Fitting an antibody to an acidic patch on a Ferroacidibacillus protein

A surface that mixes glutamates with exposed hydrophobic side chains poses a chemical problem: a binder must cover the greasy parts without stranding the carboxylates, which give up water when buried. Our target, a cytosolic protein from Ferroacidibacillus organovorans, offers such a surface. The structures and binding changes described here all come from a computational model that assesses predicted interfaces, and none is measured.

The target sequence: MIEEDVMYDEQETTETRFIGILGQVGRYDLAITKSTHFFGKSLVTNLTNGRSGVLDREDCENVELLMHVFHVNVEEASELSAILPDCV

The starting antibody Fv: VH: EVQLLESGPELVRLGASVKVSCKASGYTNSFYLDYWVKQSHGKSLEWIGYILPNNGRSSYNQKFKGKATLTVDKSSSTAFMHLNSLTSEDSAVYYCARFAVYRETGEPNYYWGQGTSVTVSS VL: DIVMTQAAPSVPVTPGESVSISCRSSKSLVNYLGNNALYWFLQRPGQSPQLLIYRGTNRASGVPDRFSGSGSGTAFTLRISKVEAEDVGVYYCMQTEELPLTFGGGTKLDVK

Structure prediction before any mutation:
Amino acid sequence: MIEEDVMYDEQETTETRFIGILGQVGRYDLAITKSTHFFGKSLVTNLTNGRSGVLDREDCENVELLMHVFHVNVEEASELSAILPDCV
Amino acid sequence: EVQLLESGPELVRLGASVKVSCKASGYTNSFYLDYWVKQSHGKSLEWIGYILPNNGRSSYNQKFKGKATLTVDKSSSTAFMHLNSLTSEDSAVYYCARFAVYRETGEPNYYWGQGTSVTVSS
Amino acid sequence: DIVMTQAAPSVPVTPGESVSISCRSSKSLVNYLGNNALYWFLQRPGQSPQLLIYRGTNRASGVPDRFSGSGSGTAFTLRISKVEAEDVGVYYCMQTEELPLTFGGGTKLDVK
Repeated sequence: MIEEDVMYDEQETTETRFIGILGQVGRYDLAITKSTHFFGKSLVTNLTNGRSGVLDREDCENVELLMHVFHVNVEEASELSAILPDCV
Repeated sequence: EVQLLESGPELVRLGASVKVSCKASGYTNSFYLDYWVKQSHGKSLEWIGYILPNNGRSSYNQKFKGKATLTVDKSSSTAFMHLNSLTSEDSAVYYCARFAVYRETGEPNYYWGQGTSVTVSS
Repeated sequence: DIVMTQAAPSVPVTPGESVSISCRSSKSLVNYLGNNALYWFLQRPGQSPQLLIYRGTNRASGVPDRFSGSGSGTAFTLRISKVEAEDVGVYYCMQTEELPLTFGGGTKLDVK
């Protein structure tokens, strides 16, 4: 292993929004972080299971992507796709 | 209460296409996705895909990619399924269905159309 | 794909008896909240399917209380107590945990 394997080491202060949403089919405890490292997208974390993704509004409308990213079923992902776009 | 009315029975030739409609009526406070199901002889049920009425995004069972195309006309509250290049294996009853949640109670339901018989003849 | 298996293709029953119909999935259907992405439908002769049980155990509105669902994870049971003649039809389980959505092969309740 090359000793110079650190590509970058940066630090920043970010704002994280914590929001709990009680939906009709699921419950969503979310952390949403904006950072210069996400190039206009948000880091969205499902706090119940620790699953996360870097998502923009269009990504949040994609039910298949939400199922994969957050490990939620089709009904939960469909509900999230109606809510999450306005949070990111 | 949500009601789904499908178009009537279809007798079509090998290699032709068919378009089945599914008109939704009734009111619900929650509406998430519409899907289509094929029921072949021997009464197995196969999920074809879904479409979201609000934005038209869809996903398909891989078995039906290239065979089925789902669309919606939001202004008429009508969903459509187009089947192309029909073979005898496409002869089946096709159902539209809607997953909806009643906002006041949170109770989910699957509302089903009456089914559309498609018969493919040589 | 998640394979849904209903081992019994038919079950004969006399009115007034109780019956159980089983459904197994090839993968756990438990979601992050502990709920199961499992539904039971009845298709009476000549009719479209109708919902009986949602999320494995919850009876849908308008469904008689002689119908109950139980089980979790990979094994689910629909129980019908005091079967009535109108309960004739085919019972299907369906999973919504993963795409593609999949159904069991169905269990015909053959009411005498």

Numbering is sequential along each chain. Binder residues are marked VH or VL, and all others belong to the target. Each step makes swaps in the working design, the best so far, and is compared with it.

We begin with VH L33→Q and VL L99→I, and predicted affinity decreases. VH L33, in CDR-H1, rests against target V74 and S78, whereas glutamine only grazes them. In CDR-L3, the isoleucine keeps the leucine's contacts with target E64 and M67. Lost hydrophobic cover is a plausible cause, though the swaps cannot be separated.

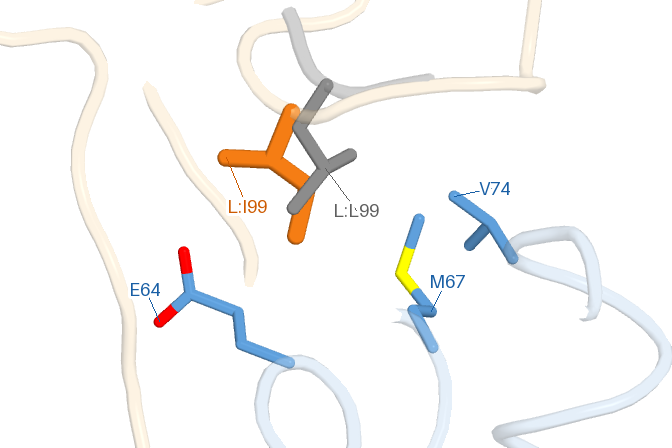
VL L99→I beside target E64, M67 and V74, with the old side chain gray, the new one orange and target residues blue, as in all close-ups. Here and below, any dashes link polar atoms that lie close in one sampled model; a bond that most other predictions lack is treated as absent in the text.

Next come VH Y32→Q and VL L99→F, which, per the model, probably lower affinity. VH Y32 loses a marginal touch on target S78. The phenylalanine reaches further than leucine, adding target V63 and V74, but CDR-L1 loses contacts with target G26, Y28 and E76. A gain in one loop can come with losses in another.

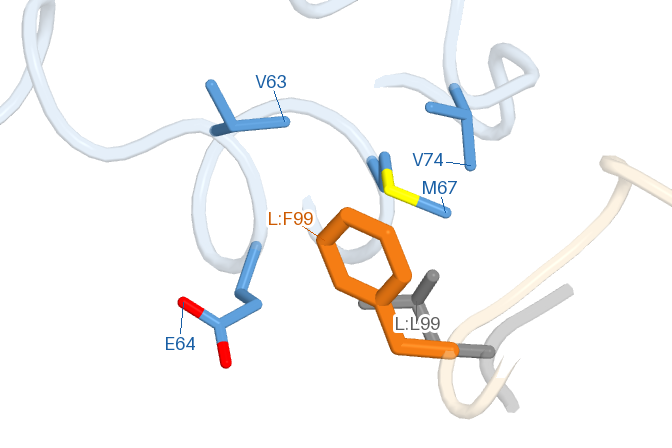
VL L99→F with target V63, E64, M67 and V74.

For VH R57→P with VL L33→I, the predicted verdict is an impaired binder. Proline cannot replace the salt bridge from VH R57, in CDR-H2, to target E58, and it hardly reaches E61. The isoleucine keeps target G26 but loses R27, and neighboring CDR-L1 contacts also lapse. Either change could be costly.

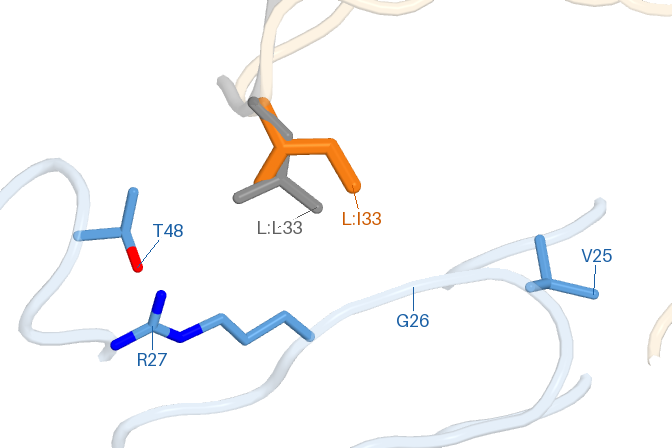
VL L33→I near target V25, G26, R27 and T48.

The variant with VH G106→R and VL E97→Q is predicted to bind more strongly than the working design. The arginine, in CDR-H3, reaches target L22, where glycine only brushed Q24. VL Q97 stays as loosely placed near target M67 and H71 to N73 as the glutamate was. Both swaps make the binder less negative, which may suit an acidic site. Both are carried forward.

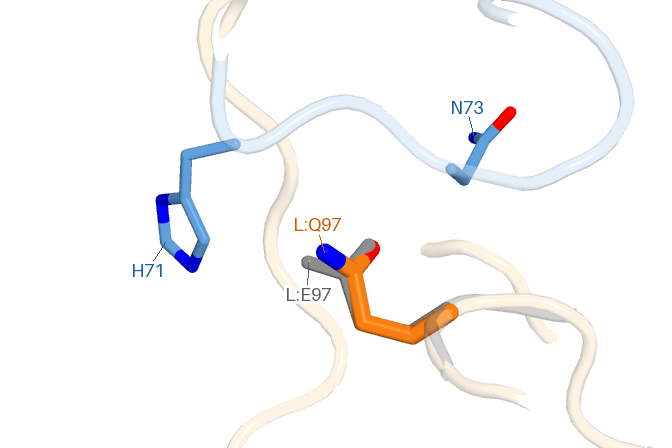
VL E97→Q near target H71 and N73.

With VH Y110→R and VL L33→W, we get a binder modelled as looser. VH Y110, in CDR-H3, hydrogen bonds to target E75, and arginine finds no lasting partner despite its attractive charge. The tryptophan spreads from target G26 onto R27 and T48, but the whole binder shifts, and VH L33 and VH Y50 come away from target V74 and V63.

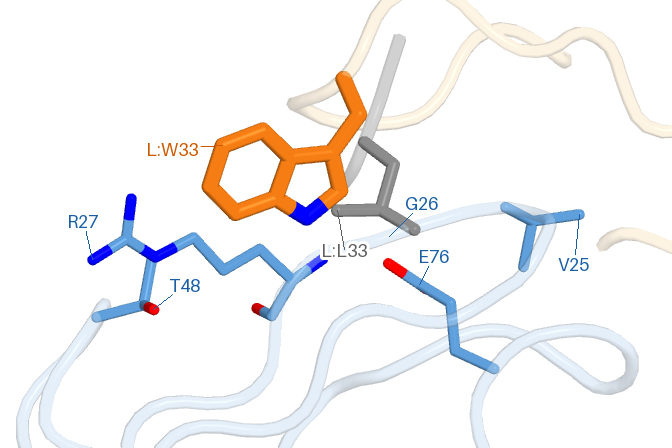
VL L33→W with target V25, G26, R27, T48 and E76, the old binder laid onto the new pose.

After VL Y32→D and the reversal VL Q97→E, predicted affinity roughly holds. The tyrosine, in CDR-L1, hydrogen bonds to the backbone of target R27 and lies against Y28, T48, V72 and E76. Aspartate trades all this for a hydrogen bond and contact with N49, while VL 97 remains peripheral. New CDR-H2 bonds to the backbone of target E61 and E64 may compensate. The working design is unchanged, but the large ring looks dispensable.

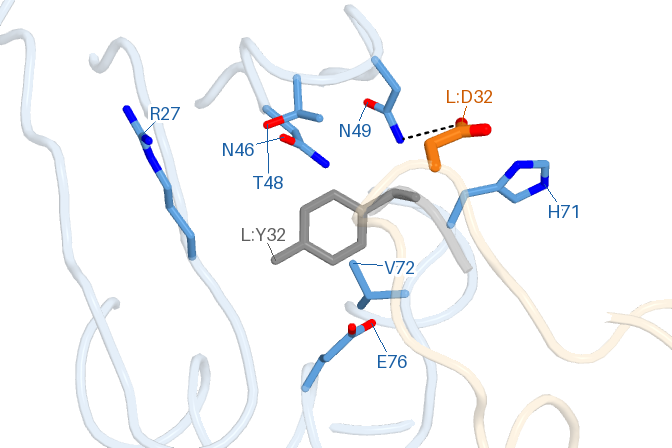
VL Y32→D among target R27, N46, T48, N49, H71, V72 and E76.

According to the model, VH N29→S and VH Y102→P probably boost affinity. VH N29 only skims target Q24, and neither new residue keeps any hold on the target. Elsewhere VL Y32 regains target N49 and VH R106 leaves L22. The contacts do not explain the gain, although proline might stiffen CDR-H3 helpfully. Both swaps join the working design.

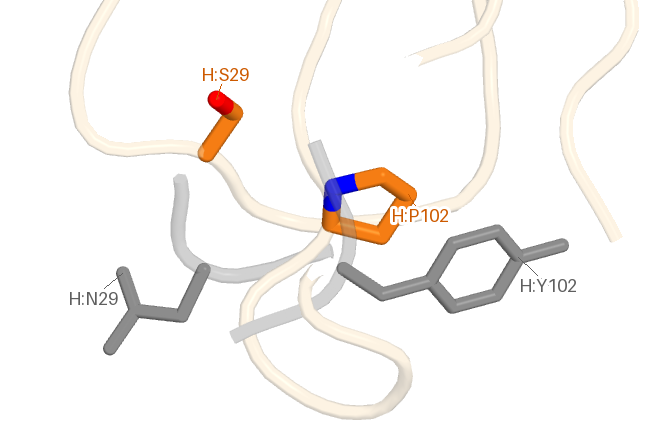
VH N29→S and VH Y102→P, with no target residue close enough to draw.

Now take VH L33→W and VH R57→K, for which the computed verdict is a poorer binder. Tryptophan meets target V74 just as leucine does, gaining no new partner, and VL T96 loses its side contact with that valine. Lysine keeps the positive charge but not the salt bridge that VH R57 now makes with target E61. Arginine's reach and broad guanidinium group may therefore matter.

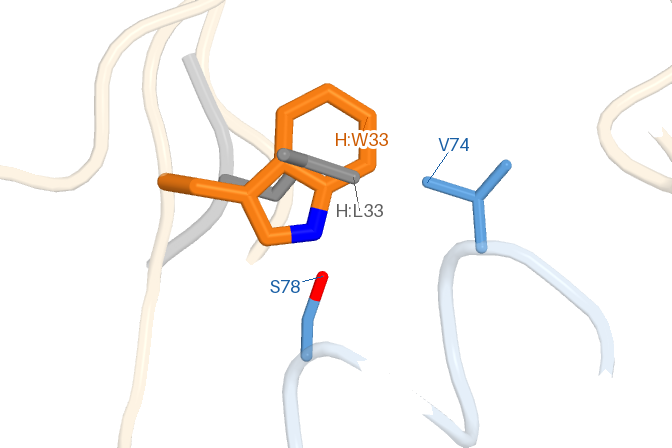
VH L33→W beside target V74 and S78.

Combining VH F31→L with VH Y110→R gives a variant predicted to bind far less strongly. The CDR-H1 phenylalanine spans target V25, S78 and E79, while the smaller leucine keeps only E79. Arginine again fails to replace the tyrosine's bond to target E75. Contacts with target V74, E61 and E76 suffer too, suggesting that the two rings help seat the wider interface.

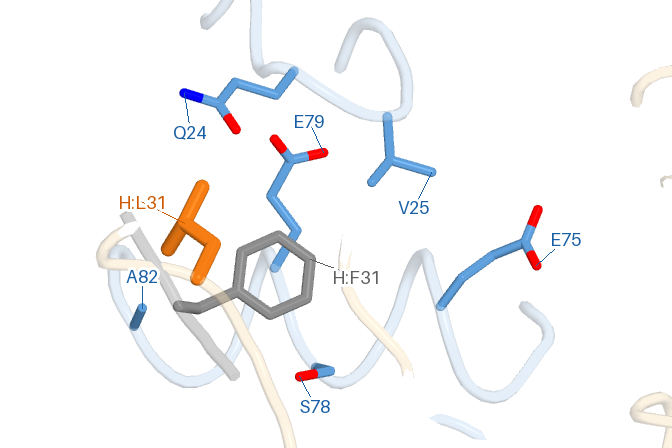
VH F31→L with target Q24, V25, E75, S78, E79 and A82.

The pair VH F31→W and VL L99→D yields a looser binder in the prediction. Tryptophan retains the phenylalanine's partners and adds target A82. Aspartate still lies against target E64 and M67, but now sets a negative charge close to that glutamate, and VH R57 loses its salt bridge to target E61. Repulsion is a likely culprit, so tryptophan's own merit remains open.

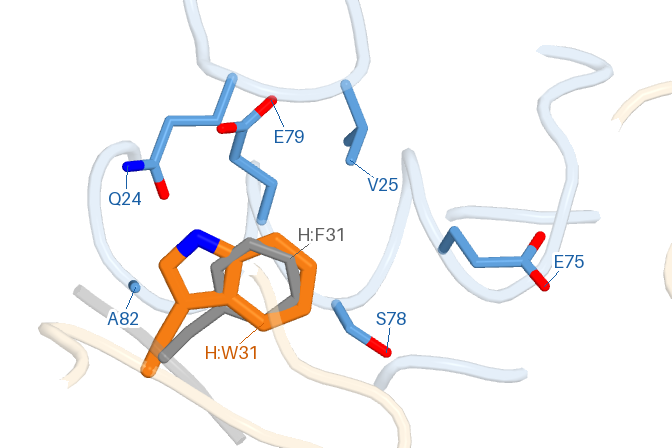
VH F31→W with target Q24, V25, E75, S78, E79 and A82.

As a result of VL Y39→F and VL L99→P, predicted affinity drops sharply. Phenylalanine still touches target E75 but lacks the hydroxyl that hydrogen bonded to it. Covering a carboxylate while removing one of its donors is usually expensive. Proline keeps the contacts with target E64 and M67, though it could also strain CDR-L3, so the hydroxyl cannot take all the blame.

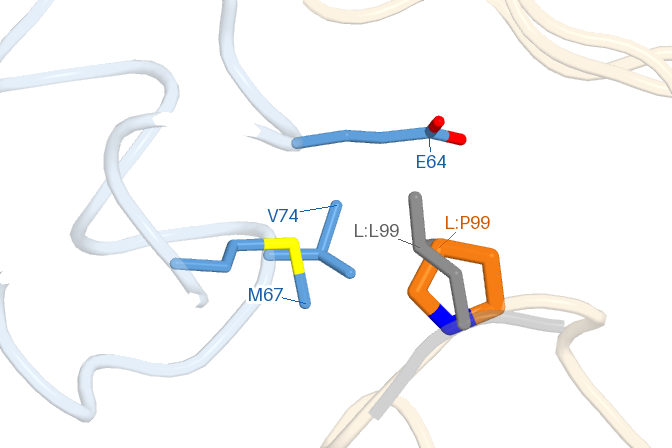
VL L99→P beside target E64, M67 and V74.

Per the model, VL Y32→D with VL N35→S probably raises affinity. Aspartate again gives up the tyrosine's broad footprint, keeping only target N49. Serine hydrogen bonds to target E76, where asparagine had no regular partner, and VL L33 moves from target G26 onto Y28 and T48, ground the tyrosine has occupied. Since the aspartate came out even in its earlier pairing, the serine bond is an appealing explanation, but the backgrounds differ. Both swaps are kept.

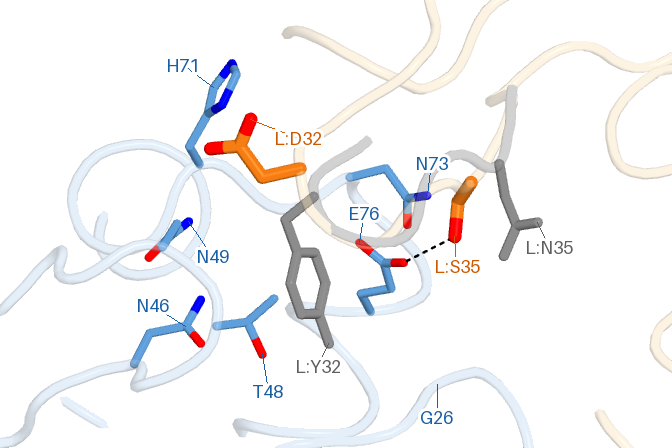
VL Y32→D and VL N35→S with target G26, N46, T48, N49, H71, N73 and E76.

For VH F99→K with VL D32→T, the predicted verdict is a severely impaired binder. Beforehand, VH F99 in CDR-H3 lies against target V25 and E75, and VL D32 against N49. The model cannot place the variant reliably, so there are no new contacts to interpret. Putting a charge where a ring covers a valine may be disruptive, even with a glutamate nearby.

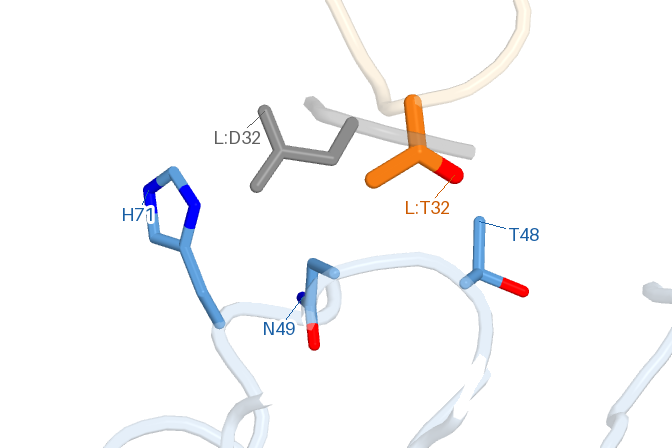
VL D32→T near target T48, N49 and H71, the variant laid onto the earlier design's pose.

The variant carrying VH R106→S and VH Y110→N is expected to bind much less strongly than the working design. Serine gives up only a glancing touch on target Q24, along with a positive charge. Asparagine is probably too short to inherit the tyrosine's bond to target E75. VL R55 forms a salt bridge to that glutamate, but VH contacts with target V25, V74 and E61 disappear.

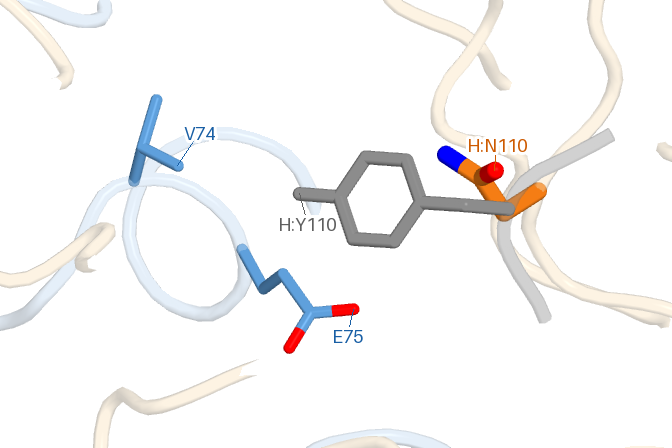
VH Y110→N beside target V74 and E75.

Evaluating VH L33→V with VL D32→L gives a binder predicted to be far looser. The shorter valine loses target V74 and merely brushes S78. Leucine touches target N49 as aspartate did, but offers its amide no polar partner, and VL L33 slips off target Y28. Both changes could contribute.

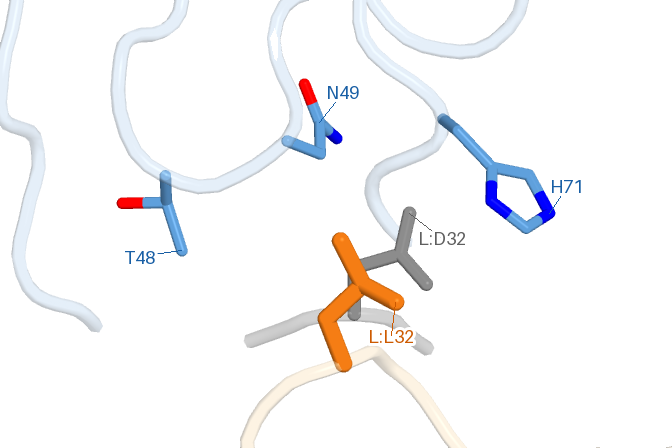
VL D32→L near target T48, N49 and H71.

The best design overall carries VH N29→S, Y102→P and G106→R together with VL Y32→D, N35→S and E97→Q. It is predicted to bind far better than the start, and its modelled interface is a confident one.

Its sequence: VH: EVQLLESGPELVRLGASVKVSCKASGYTSSFYLDYWVKQSHGKSLEWIGYILPNNGRSSYNQKFKGKATLTVDKSSSTAFMHLNSLTSEDSAVYYCARFAVPRETREPNYYWGQGTSVTVSS VL: DIVMTQAAPSVPVTPGESVSISCRSSKSLVNDLGSNALYWFLQRPGQSPQLLIYRGTNRASGVPDRFSGSGSGTAFTLRISKVEAEDVGVYYCMQTQELPLTFGGGTKLDVK

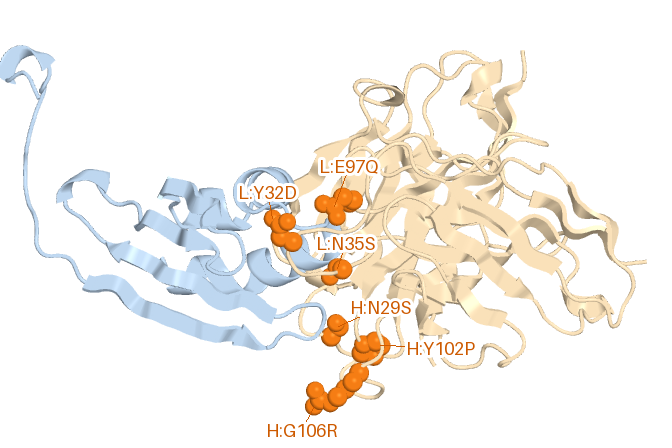
The final complex, with the target pale blue, the binder pale orange and side chains that differ from the start as orange spheres.

The predictions favor preserving a core around target V74 and E75. The glutamate takes hydrogen bonds from VH Y110, VL Y39 and VL T96, so keep those hydroxyls. The valine is covered by VH L33 and VL L101 and bonds backbone to backbone with VL T96. Keep aromatic rings at VH 31 and VH 99 over target V25, and leucine at VH 33 and VL 99, where no variant with a replacement came out ahead. Toward target V63, the design uses VH Y50 and VH L52, with VH R57 pairing with target E58 and E61 and VH S59 bonding to E64.

At the CDR-L1 edge, the model favors small polar residues, VL D32 by target N49 and VL S35 joining VL N31 on target E76, with leucine retained at VL 33. Avoid an acid beside target E64, lost donors around E75, and the assumption that added bulk or positive charge must help. Because the swaps came in pairs, these preferences are inferences, but they point toward protecting the core and refining its edges.